Researcher: The target is a DNA-binding domain protein from an unclassified Caudoviricetes virus, possibly one domain of a longer chain. The binder is a nanobody.

Target sequence: MFFIIHGAIVYLIETKRDLEMNIGKSISVACAMRTKTRGELAECLGVNKQTVSNWSQGHTSPKPFQMELIAAFFGMKTSEFIALGEDE

Starting nanobody: DVQLVESGGGLVQPGGSLRLSCAASGRSISDFSTGWFRQAPGKEREFVVAITRGGFTLDAVSLEGRFTISRDNAKNTVYLQINSLRPEDTAVYYCASVSVERDPYGYNVYGPDYWGQGTLVTVSS

Folding the sequences together gives this model.
């Protein structure tokens, strides 16, 4: 996965189910690594907690711009954040 | 409908500072997460900094500390202050925003992305 910002987004959308499961795991792992809660992420982004919970459970996926924001919240490059979900 | 217009780019010397503006129309910027991206010649567009709908500032980890974002709701404008400019900061800088909407079930969902046309920053030696 590359070009989250630059156009690879269409490619990621077409593999939507696998991405949604991996990003949910990435959020859970990153929360543990950085000692952050999903509630803190929701507050930061200005979304309700259920939105973040749905991402974490793989029910929905954040938009590409929001993936940049999520990775930045955890102090990671977007590629590093996404890789967290791919390692298990 | 929302429009974003960047301004403030130009030619600056290394070590200098520059403030870019992103004026929004159509809706209040308080409804959006708004950020700055940049694209240097021959490179892919990269995230620089954002101010979220929740009011938090988030920086790209690779650019640590030289880029400050602020928001003026009264002017419906987001600013990017760039300090200690370096030649590698030469790029077209884009303002982008994403709205947060509610779906019929009450969840927050993201609406369309909005992008400005960009403003060029050139840092010469």

Where is the site?

Modeller: It spans helices and loops of the target, roughly from E43 to W55 and from K63 to K77. Both chains are numbered sequentially, without an antibody scheme. All structures and changes in binding here are computed, and none has been checked by measurement.

Researcher: The first design has G54Y in CDR2, where the glycine only grazes target residues E43 to G46. What happens?

Modeller: Predicted binding is reduced. The tyrosine rests on target G46, as does binder R53, but binder V100 and N108 lose their packing on target V47. The ring may shift the fit at CDR3's expense.

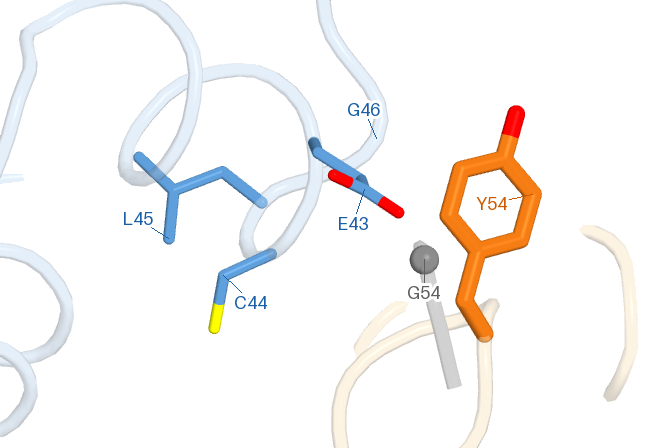
G54Y beside target E43, C44, L45 and G46, with the old side chain gray, the new one orange and the target's residues blue. Throughout, dashed lines are the polar contacts of just the one model drawn; some don't hold up in repeat predictions, and the text doesn't count them.

Researcher: And S33V in CDR1? The serine brushes target L45, F65, Q66 and L69.

Modeller: The modelled interaction gets much weaker, with no reliable placement of the binder. Valine seems suited to these mostly hydrophobic neighbours, so the contacts don't explain it.

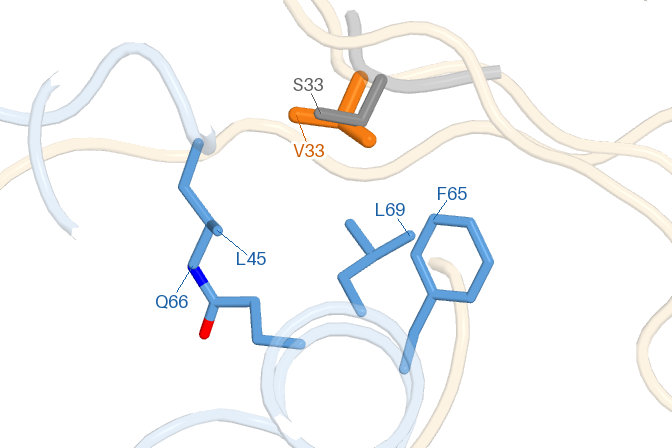
S33V with target L45, F65, Q66 and L69.

Researcher: What about G54N with V109D? The glycine grazes target E43 to G46, and V109, in CDR3, has no lasting contact.

Modeller: Predicted affinity is higher, making this the best design so far. N54 hydrogen-bonds to the backbone of target E43, while D109 finds no steady partner. Binder V100 lets go of target V47, and binder Y110 of target W55. The new bond may explain the gain, but the replacements aren't separated.

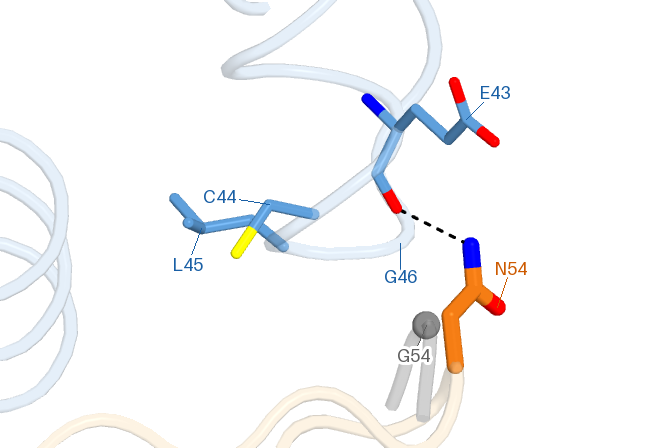
G54N with target E43, C44, L45 and G46.

Researcher: From there, take S33T, N54G and L58N. S33 skims target L45, F65 and L69, N54 bonds to E43, and L58, in CDR2, lies against target C44, L69, A72 and F73.

Modeller: Together they are predicted to be very harmful, and the complex becomes uncertain. Removing a hydrogen bond and putting an amide into a hydrophobic patch could both contribute.

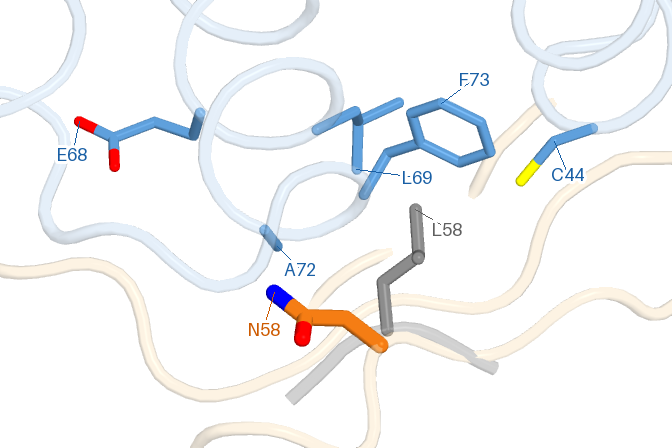
L58N with target C44, E68, L69, A72 and F73.

Researcher: How does F56G fare? That CDR2 ring leans on target E43 and C44.

Modeller: The modelled interaction gets weaker. Glycine keeps no stable contact, although binder D109 now meets target V47. The ring's coverage of that helix probably matters.

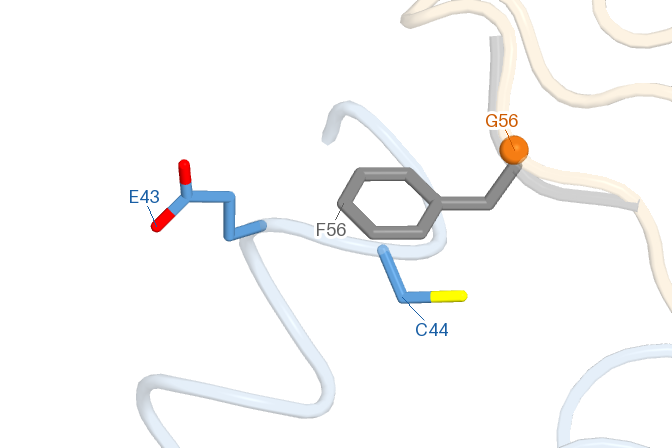
F56G with target E43 and C44.

Researcher: Consider N54F with F56M, replacing the bond to the backbone of target E43 and the ring against E43 and C44.

Modeller: Predicted affinity is far lower, and the binder's position is unresolved. Phenylalanine's side chain cannot make asparagine's bond, and methionine lacks a flat face, so either could be responsible.

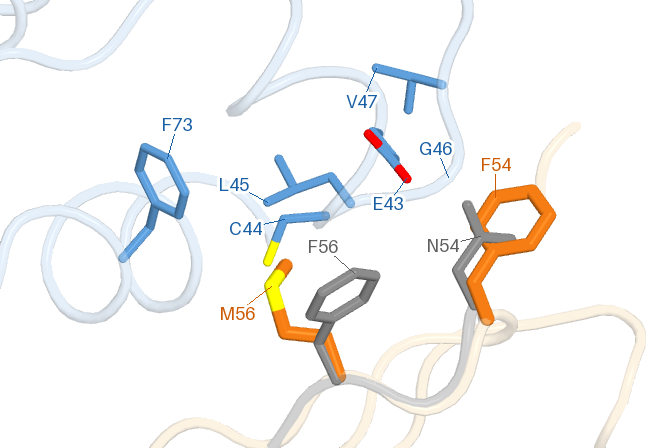
N54F and F56M with target E43 to V47 and F73.

Researcher: What does T52K do? This CDR2 threonine bonds to the backbone of target C44 and touches C44 and L45.

Modeller: Predicted binding is sharply reduced, with no trustworthy arrangement of the pair. A long, charged lysine probably fits poorly where a short residue sits close against the target.

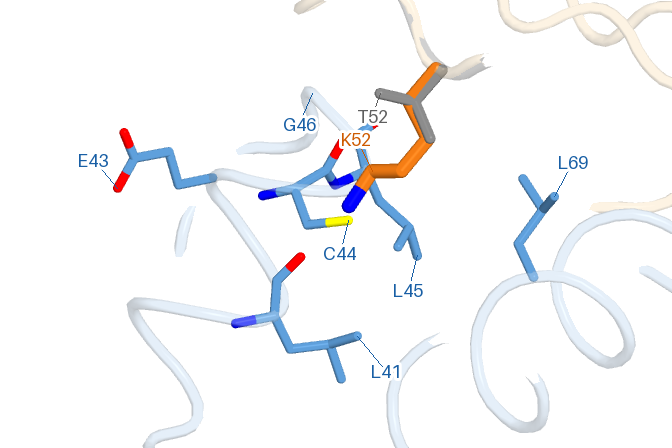
T52K with target L41, E43, C44, L45, G46 and L69.

Researcher: Now combine S33V with R102Y and D113L in CDR3. S33 skims target L45, F65 and L69, R102 has no steady partner, and D113 grazes target K63 and F65.

Modeller: The modelled interaction gets stronger, and this becomes the best design so far. V33, L113 and binder F47 all settle against target F65. Y102 touches and hydrogen-bonds to target N48, which binder D103 also bonds through its backbone. Binder R53 loses its bond to target G46, and binder F37 leaves target E68.

A more hydrophobic surround for F65 is a plausible reason, though no replacement earns the credit alone. S33V by itself is predicted to harm the starting design, so its effect may depend on context.

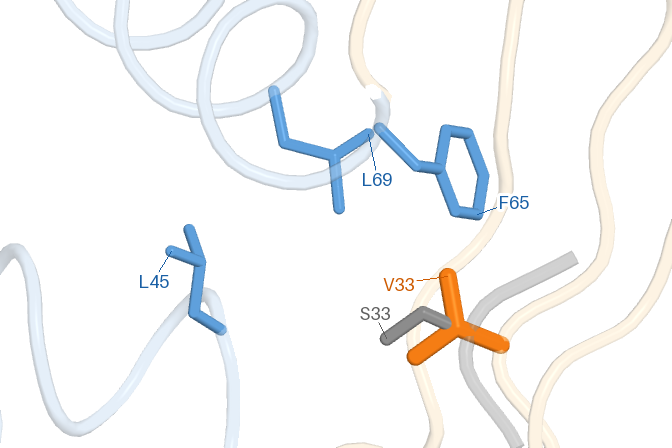
S33V with target L45, F65 and L69.

Researcher: On that background, what about T52K, L58N and Y102I? T52 bonds to target C44, L58 covers the target's C44, L69, A72 and F73 patch, and Y102 bonds to target N48.

Modeller: Predicted affinity is much lower, and no convincing complex emerges. T52K might suffice, given its earlier result, but the others also sacrifice hydrophobic packing and a hydrogen bond.

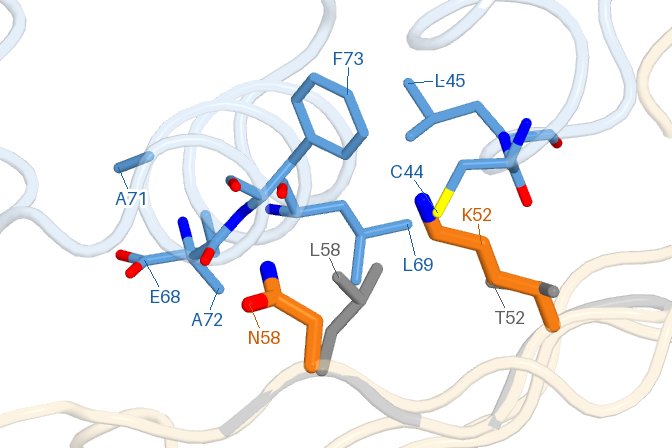
L58N and T52K with target C44, L45, E68, L69, A72 and F73.

Researcher: And F56Y, at the ring lying on target E43 and C44?

Modeller: Predicted binding is essentially unchanged, so F56 stays. Tyrosine keeps the packing and adds a hydrogen bond to target E43. An exposed bond may gain little over bonding with water.

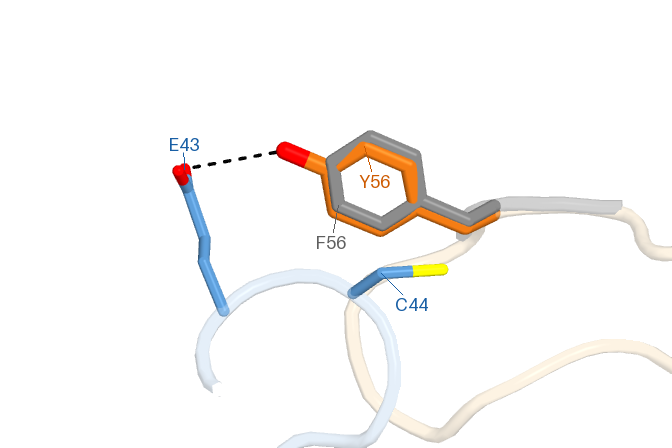
F56Y with target E43 and C44.

Researcher: What comes of L58W? The leucine contacts target C44, L69, A72 and F73.

Modeller: It is predicted to be very harmful, leaving the docking in doubt. Tryptophan is hydrophobic, but its double ring may be too large here.

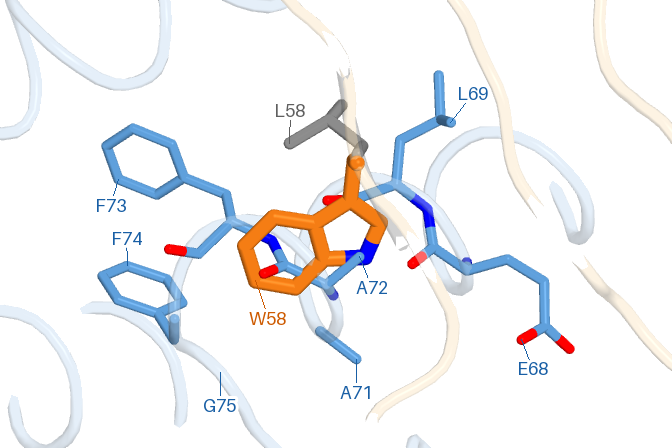
L58W with target E68, L69 and A71 to G75.

Researcher: Take T52V, D103K and Y110R. T52 bonds to target C44, and D103's backbone to target N48. Y110, in CDR3, bonds to the backbone of target L45 and lies against V47, Q66 and L69.

Modeller: The modelled interaction gets far weaker, with no dependable binding geometry. Two hydroxyls disappear, a charge reverses, and arginine lands among largely hydrophobic neighbours. Any of these could matter.

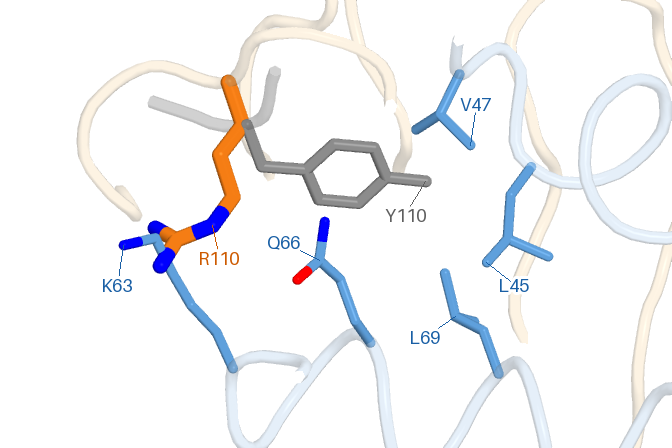
Y110R with target L45, V47, K63, Q66 and L69.

Researcher: How about L58D with Y110V? L58 covers the patch around target A72 and F73, while Y110 reaches target L45, V47, Q66 and L69.

Modeller: Predicted binding is greatly reduced, and the binder has no clear position. Burying aspartate is probably costly, and valine lacks tyrosine's reach and hydroxyl.

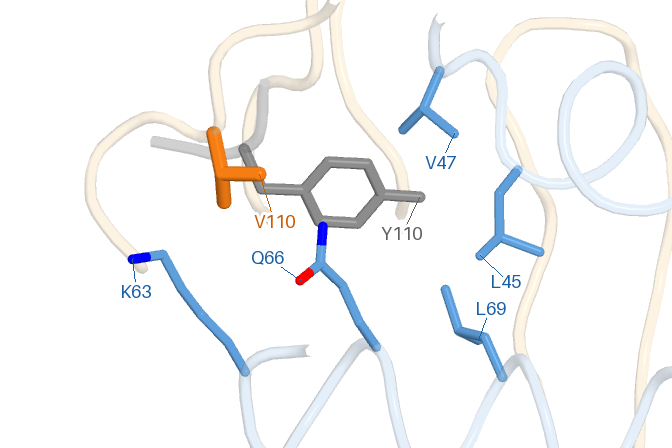
Y110V with target L45, V47, K63, Q66 and L69.

Researcher: And N108T with Y110L? N108, in CDR3, just brushes target K63, and Y110 has its packing and its bond to target L45.

Modeller: Predicted affinity is far lower, and the fit is uncertain. Leucine is hydrophobic but cannot supply that side-chain bond, which may matter, although N108T could contribute.

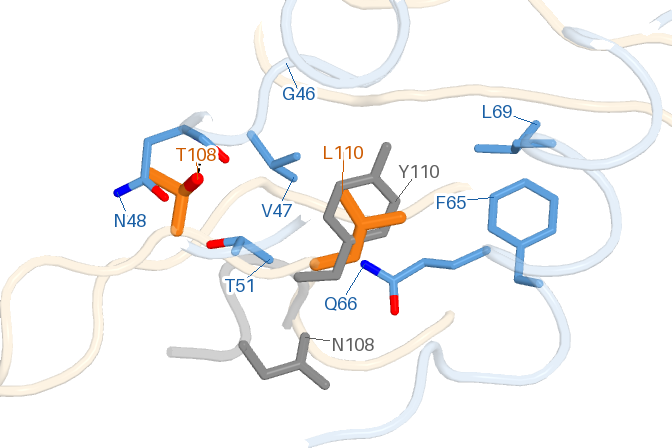
Y110L and N108T with target G46, V47, N48, T51, F65, Q66 and L69.

Researcher: What about V33I and A50L? V33 rests on target F65, and A50, in CDR2, grazes target F65 and L69.

Modeller: The pair is predicted to be very harmful, with no reliable complex. Both side chains grow, perhaps crowding the space around F65.

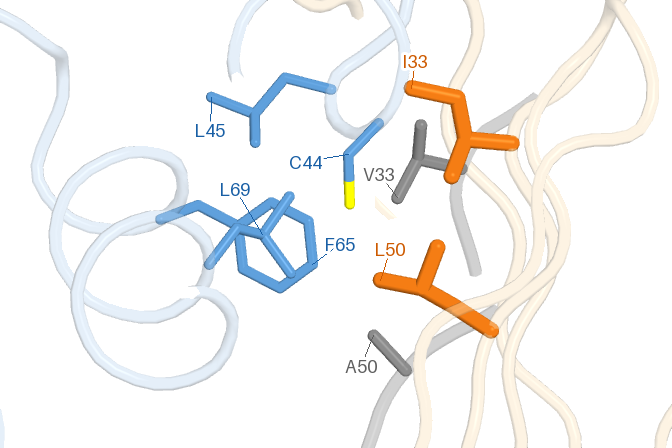
V33I and A50L with target C44, L45, F65 and L69.

Researcher: Consider V33W with V100E and Y105S in CDR3. V33 meets target F65, V100 skims target G46, and Y105 lightly touches target N48, Q50 and N54.

Modeller: The modelled interaction gets much weaker, and the placement is doubtful. Tryptophan may overfill the space beside F65, but the added charge and lost ring could also count.

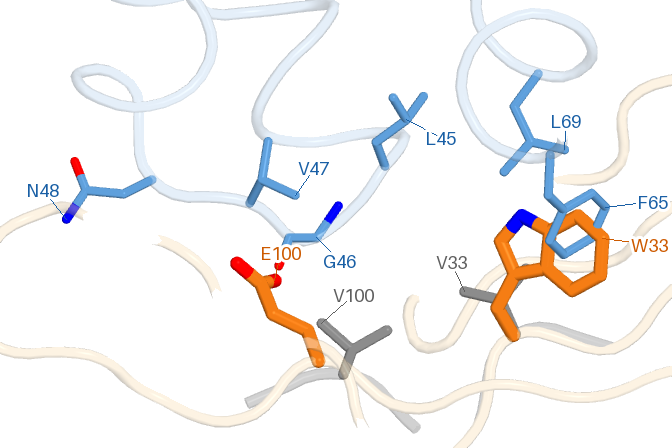
V33W and V100E with target L45 to N48, F65 and L69.

Researcher: What of P104L, N108W and Y110I? P104's backbone bonds to target N48, N108 brushes target K63, and Y110 bonds to target L45 and contacts V47, Q66 and L69.

Modeller: Predicted binding is severely reduced, without a credible pose. Losing proline's rigidity and adding bulk could reshape CDR3, and Y110's ring and hydroxyl are gone too.

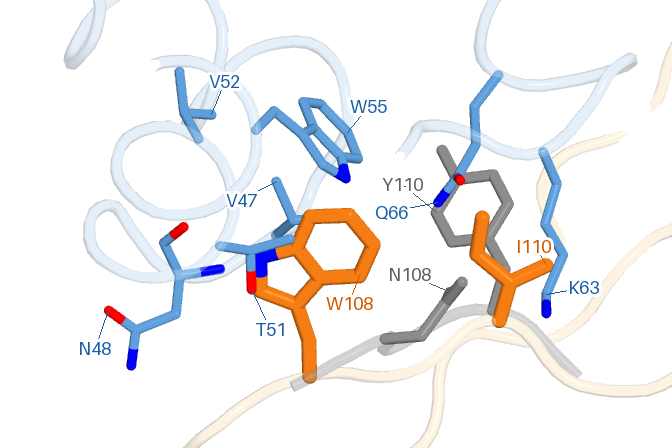
Y110I and N108W with target V47, N48, T51, V52, W55, K63 and Q66.

Researcher: And L58F, where the leucine lies against target C44, L69, A72 and F73?

Modeller: Predicted affinity is higher, and the replacement is kept. Phenylalanine retains those contacts and reaches target L45, probably filling the patch better without tryptophan's bulk. Binder A50, Y107 and N108 gain packing on target F65, Q50 and V47, respectively. Binder T52 loses its hold on target C44, and binder D103 its bond to target N48.

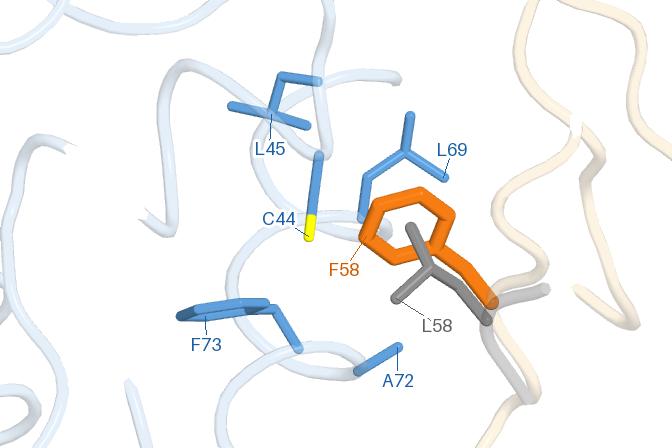
L58F with target C44, L45, L69, A72 and F73.

Researcher: Which design is best overall?

Modeller: That one, carrying S33V, G54N, L58F, R102Y, V109D and D113L. Its predicted binding is greatly improved over the start, and its interface is modelled with confidence.

Final sequence: DVQLVESGGGLVQPGGSLRLSCAASGRSISDFVTGWFRQAPGKEREFVVAITRNGFTFDAVSLEGRFTISRDNAKNTVYLQINSLRPEDTAVYYCASVSVEYDPYGYNDYGPLYWGQGTLVTVSS

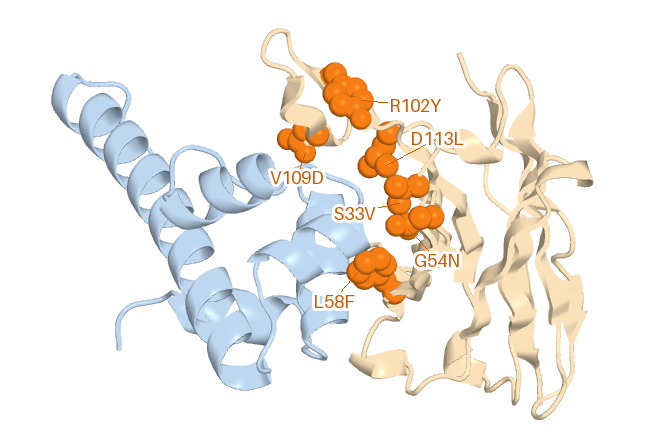
The whole final complex, with the target pale blue, the binder pale orange and side chains that differ from the start as orange spheres.

Researcher: So what does this target want from a binder?

Modeller: The predictions favor a hydrophobic surround for target F65, supplied by binder V33, F37, F47, A50, V98 and L113. They favor phenylalanine at binder 58 for the target's C44, L45, L69, A72 and F73 patch, and phenylalanine or tyrosine at binder 56 over target E43 and C44.

Binder Y110 combines a bond to the backbone of target L45 with broad packing. Every design replacing it has much lower predicted affinity, though each carries other changes. Polar partners suit the neighbouring surface: binder N108 bonds to target N48 and T51, and binder D109 forms a salt bridge with target K63 and a bond to Q66. Binder N54 and Y102 arrive in improved designs but hold no steady contact in the final model, so their roles are less certain.

The predictions argue against lysine at binder 52, tyrosine at 54, glycine at 56 and tryptophan at 58. On evidence from combined replacements only, they also disfavor polar residues at 58 and side chains larger than valine at 33 or alanine at 50.